# Side-chain changes in a minibinder against a dienelactone hydrolase domain protein

The target was a dienelactone hydrolase domain-containing protein from an Actinomycetes bacterium: MGVTGFCMGGGLALLLGATSPQVRAVSAFYPAMPWADYQPEWSAYAGKVAAIHTSEGDGGSAAEPIREVAEAIGQAGGTVELFDYAGTQHAFVNDHRPEVFDAPSAQLALSRTVEEFRSALLS

The starting minibinder had 93 residues: SNKYQDAIMNELAPFFKKLEKAAGMEVLSLKPTDDERVFILRFKLNGKERKIHVDGPGLPSAFLNSPYEDDSGLFHFSKEGLERFEKLLEEAQ

The site centered on the target's N-terminal strand, Met1 to Phe6, which paired with the binder's fourth strand. Two target helices flanked it, one bearing Met8, Leu12 and Leu16, the other Leu110, Val114 and Phe117. All complexes were modeled, and all binding outcomes were predicted from them rather than measured. Each round altered the best design so far, called the parent.

## 1. E69P + H76F

The calculation favored E69P + H76F over the starting design, and both changes were kept. On the binder's fourth strand, Phe76 retained histidine's contacts with target Met1 and Val3 and added Leu16, plausibly because a nonpolar ring suited this hydrophobic patch. Binder loop residue 69 only grazed the target in either form.

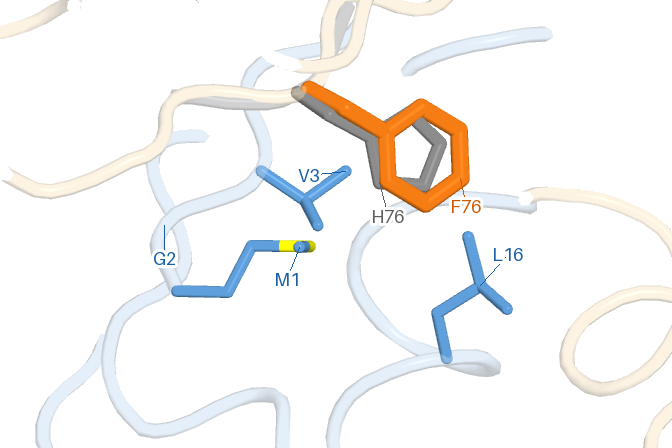
H76F, with the old side chain gray, the new one orange, and target Met1, Val3 and Leu16 blue. Here and below, any dashes link polar atoms that lie close in one sampled model; the description keeps to bonds found in a majority of the models.

## 2. F15K + E83M

F15K + E83M was favored and became the parent. In the binder's first helix, Lys15 gave up phenylalanine's packing against target Leu16 and Val23 but hydrogen-bonded to Gln22. In the second helix, Met83 settled against target Leu122, which glutamate had scarcely reached. Either change could have supplied the gain.

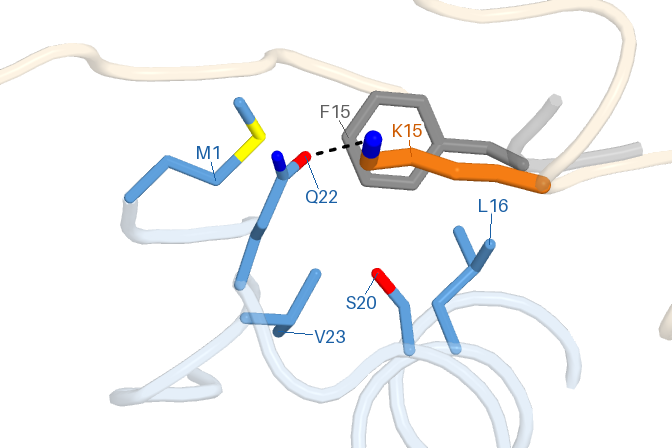
F15K beside target Met1, Leu16, Ser20, Gln22 and Val23.

## 3. K18E + L19F

K18E + L19F was strongly disfavored and discarded. In the binder's first helix, residue 18 still touched target Thr19, while Phe19 added Leu12 to leucine's contacts with Leu15 and Leu16. Binder Ala22 lost its backbone hydrogen bond to target Gln39, suggesting that the added bulk or reversed charge displaced the helix.

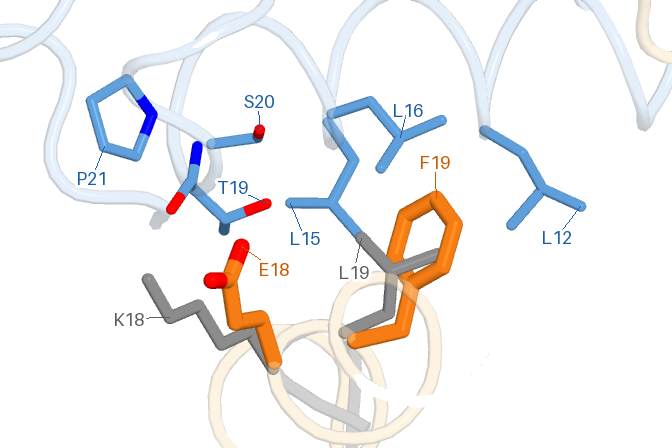
K18E + L19F near target Leu12, Leu15, Leu16 and Thr19.

## 4. F63Y + L74F

The calculation heavily disfavored F63Y + L74F. Binder loop residue Phe63 had rested against target Thr4, Phe6 and Leu110, whereas tyrosine held no stable contact, perhaps because its hydroxyl was costly to bury. On the fourth strand, Phe74 met the same target residues as leucine, although crowding remained possible.

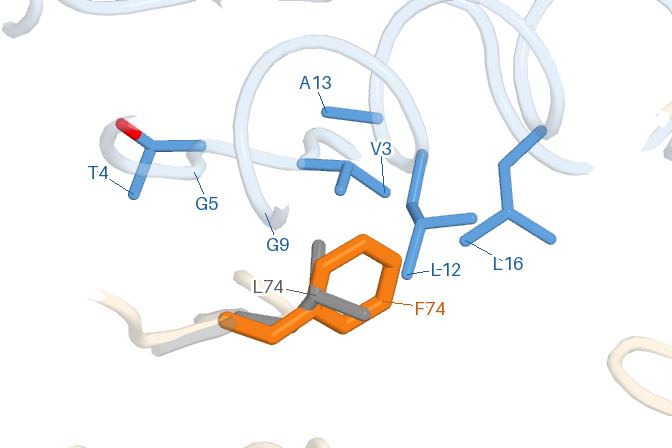
L74F among target Val3, Gly9, Leu12, Ala13 and Leu16.

## 5. L45I + F85Y

L45I + F85Y made little difference, so the parent stood. Ile45, on the binder's second strand, preserved the contact with target Trp35, and Tyr85, in its second helix, preserved that with Val114. Both conservative changes appeared tolerable.

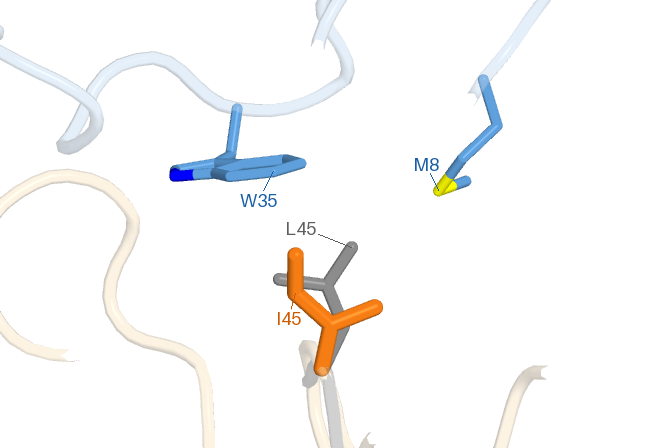
L45I with target Met8 and Trp35.

## 6. I52W + P69H

I52W + P69H was sharply disfavored. On the binder's third strand, Trp52 extended beyond target Leu12 to Met8 and Gly9, while loop residue 69 exchanged target His96 for Phe6 and Asn94. Binder Asp71 lost its hydrogen bond to target Asn94 and its packing against Ala91 and Arg97, so the larger residues may have disturbed the loop.

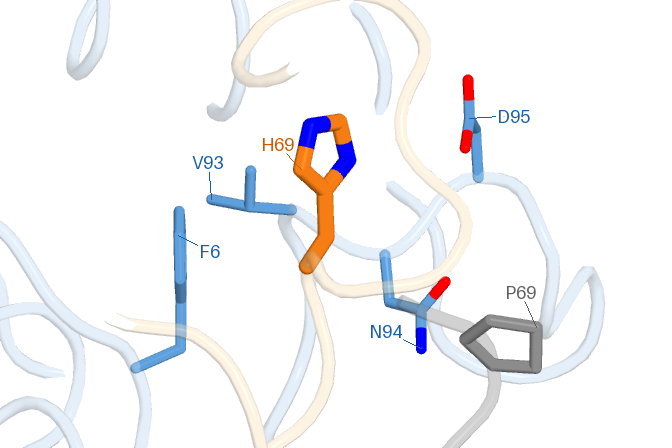
P69H near target Phe6 and Asn94, with the old binder superimposed on the new pose.

## 7. A22G + F43Y + L82I

The calculation was essentially indifferent to A22G + F43Y + L82I, which was not adopted. Binder Gly22 lost the backbone bond to target Gln39, second-strand residue 43 shifted from target Met8 to Leu12, and second-helix residue 82 released Arg118 while keeping its hydrophobic partners. New packing of binder Ala23 against target Tyr38 may have compensated.

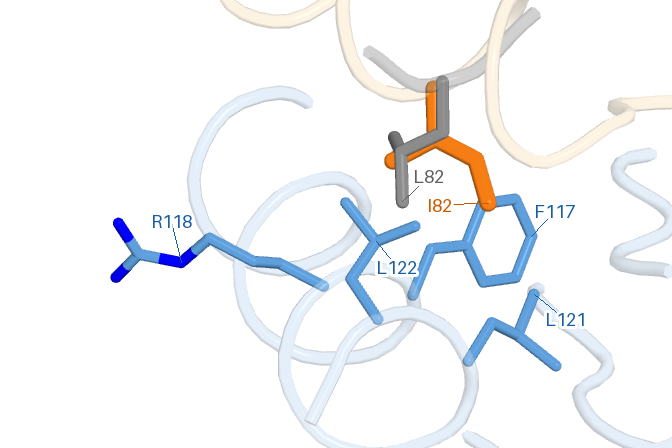
L82I facing target Phe117, Arg118, Leu121 and Leu122.

## 8. K15Q + K79F

K15Q + K79F was disfavored by a wide margin. Binder Gln15 hydrogen-bonded to target Ser20 and Gln22 but lost lysine's packing against Met1. In the second helix, Phe79 kept target Leu122 and lost Leu121. Reduced packing or the removal of positive charges might have been responsible.

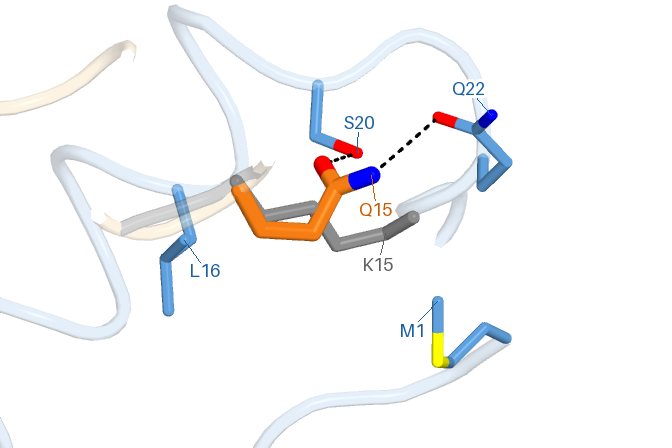
K15Q beside target Met1, Ser20 and Gln22.

## 9. K15F + P69E

The double reversion K15F + P69E was neither favored nor disfavored, and the parent remained. Binder Phe15 regained target Leu16 and Val23 in place of the Gln22 hydrogen bond, while Glu69 lost proline's contact with His96. Unless these effects canceled, the earlier gains probably owed more to H76F and E83M.

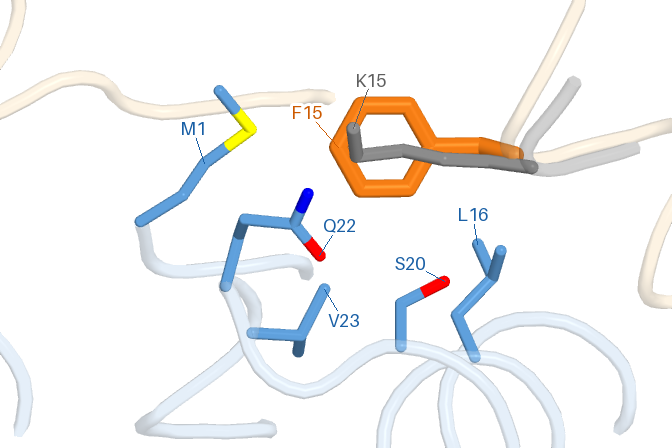
K15F with target Met1, Leu16, Gln22 and Val23.

## 10. L45V + L74G

The calculation disfavored L45V + L74G. Binder Val45 still reached target Trp35. Binder Leu74, however, had filled the space among target Val3, Gly9, Leu12, Ala13 and Leu16, and glycine merely brushed Thr4 and Gly5. Emptying that hydrophobic pocket was the likelier cause.

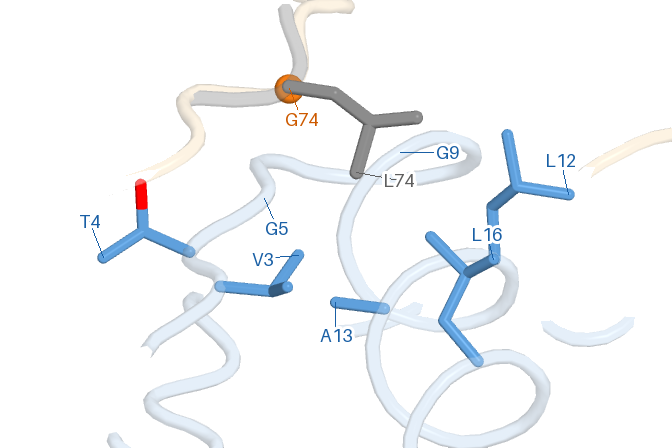
L74G amid target Val3, Leu12, Ala13 and Leu16.

## 11. S66G + F75L + F77L

S66G + F75L + F77L was favored, and all three changes were carried forward. Both fourth-strand leucines preserved the backbone bonds to target Thr4 and Gly2. Binder Leu75 packed against Thr4 as well as Phe6, and Leu77 retained Phe117. Loop residue Gly66 surrendered serine's bonds to target Asp95, while binder Ser72 gained bonds to the backbone of target Phe6 and Gly9. Smaller side chains or a freer loop may have seated the strand better.

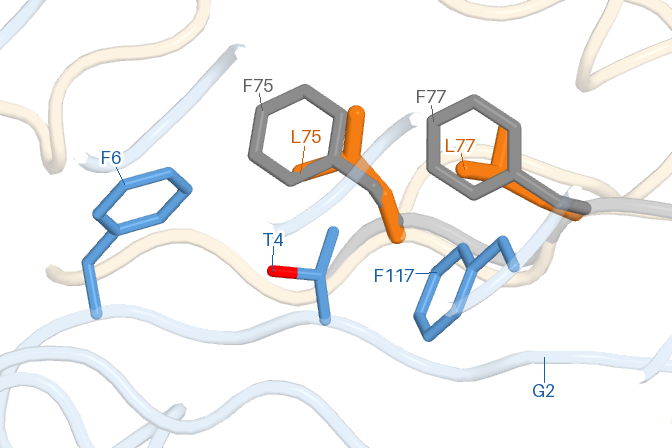
F75L + F77L along target Gly2, Thr4, Phe6 and Phe117.

## 12. R50I + F85L

Against the new parent, R50I + F85L was disfavored. On the binder's third strand, Ile50 touched target Met8 as arginine had, but binder Leu85 hardly reached target Val114. Since tyrosine had been tolerated there, position 85 seemed to need the reach of an aromatic ring.

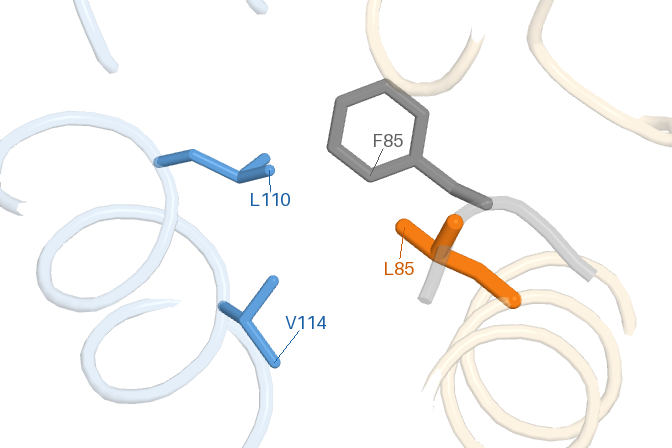
F85L opposite target Leu110 and Val114.

## 13. A22Q + K79I

The calculation strongly disfavored A22Q + K79I. Binder Gln22 met target Thr19 in place of Gln39 and Pro40, and binder Ile79 lost target Leu121. Glycine had also forfeited the Gln39 bond without a net penalty, so glutamine's bulk or the loss of lysine was a more plausible explanation.

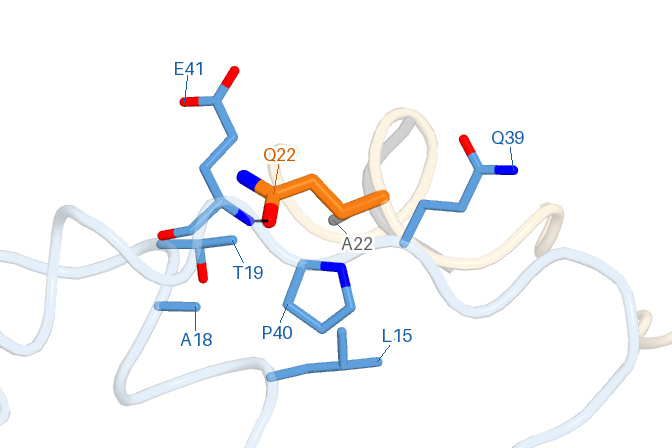
A22Q near target Thr19, Gln39 and Pro40.

## 14. L64R + K79P

L64R + K79P came out about level with the parent and was not retained. Binder loop residue 64 traded packing against target Leu110 for a salt bridge with Asp95. This may have offset Pro79's loss of target Leu121 and the disappearance of binder Ser72's hydrogen bonds.

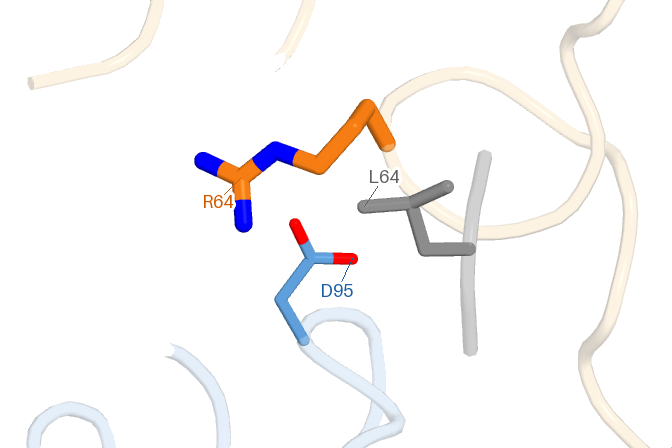
L64R and target Asp95, with the old binder overlaid on the new pose.

## 15. L75F + F76H + L77F

L75F + F76H + L77F, which restored the original fourth strand, was heavily disfavored. Backbone pairing persisted, but binder His76 touched only target Met1, losing Val3 and Leu16. The penalty exceeded the gain in round 11, consistent with a contribution from position 76 beyond that of its neighbors.

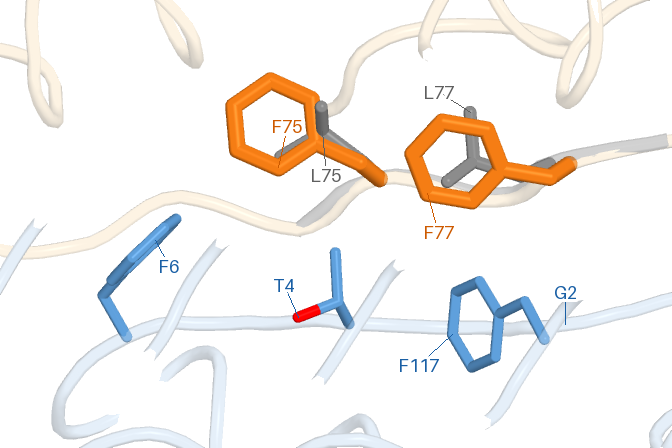
L75F + L77F against target Gly2, Thr4, Phe6 and Phe117.

## 16. L75Y + F76L

L75Y + F76L was strongly disfavored by the calculation. Binder Tyr75 kept leucine's contacts with target Thr4 and Phe6, although it brought a hydroxyl to a largely nonpolar surface. Binder Leu76 held target Met1 and Val3 but, like histidine, missed Leu16, suggesting that hydrophobicity without sufficient reach was inadequate.

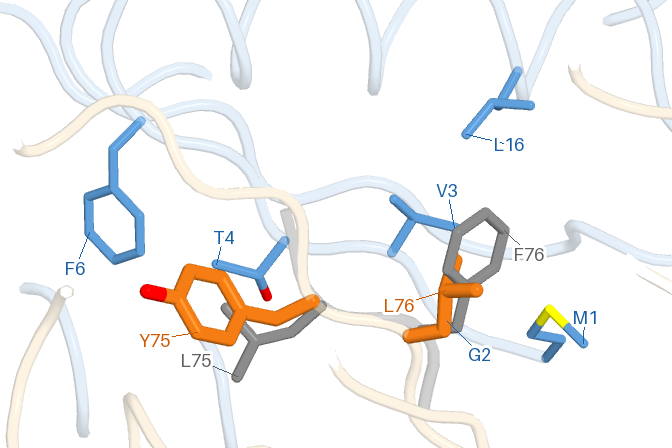
L75Y + F76L beside target Met1, Val3, Thr4, Phe6 and Leu16.

## The final design and the target's preferences

The best design arose in round 11 and was strongly favored over the start. It carried F15K + S66G + E69P + F75L + H76F + F77L + E83M: SNKYQDAIMNELAPKFKKLEKAAGMEVLSLKPTDDERVFILRFKLNGKERKIHVDGPGLPSAFLNGPYPDDSGLLFLSKEGLMRFEKLLEEAQ

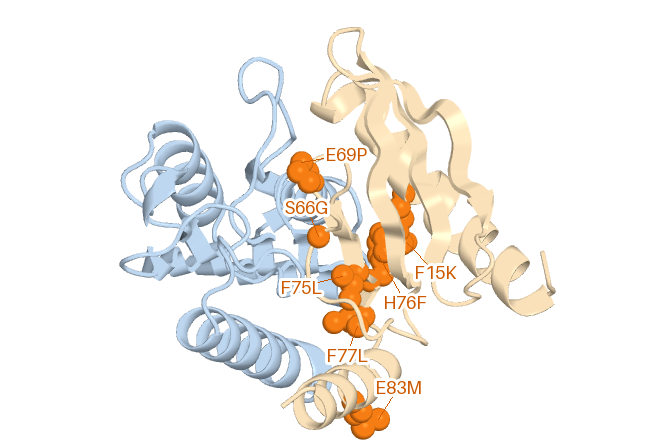
The final complex, with the target pale blue, the binder pale orange and the changed side chains as orange spheres.

The predictions favored a binder strand paired through residues 73, 75 and 77 with target Phe6, Thr4 and Gly2. Its preferred side chains were nonpolar: Leu74 in the pocket beside target Leu12, Phe76 spanning target Met1, Val3 and Leu16, and leucines at 75 and 77, introduced together with Gly66. Against the target's C-terminal helix, the favored design placed aliphatic residues at 82 and 89, an aromatic ring at 85, and Glu86 in a salt bridge with target Arg118.

Disfavored designs added bulk at binder positions 19, 22, 52 or 74, removed the side chain at 74, replaced Phe76, or placed tyrosine at 63 or 75. Replacing Lys79 with phenylalanine or isoleucine also accompanied large predicted losses. Because changes were always combined, these single-position preferences remained inferences.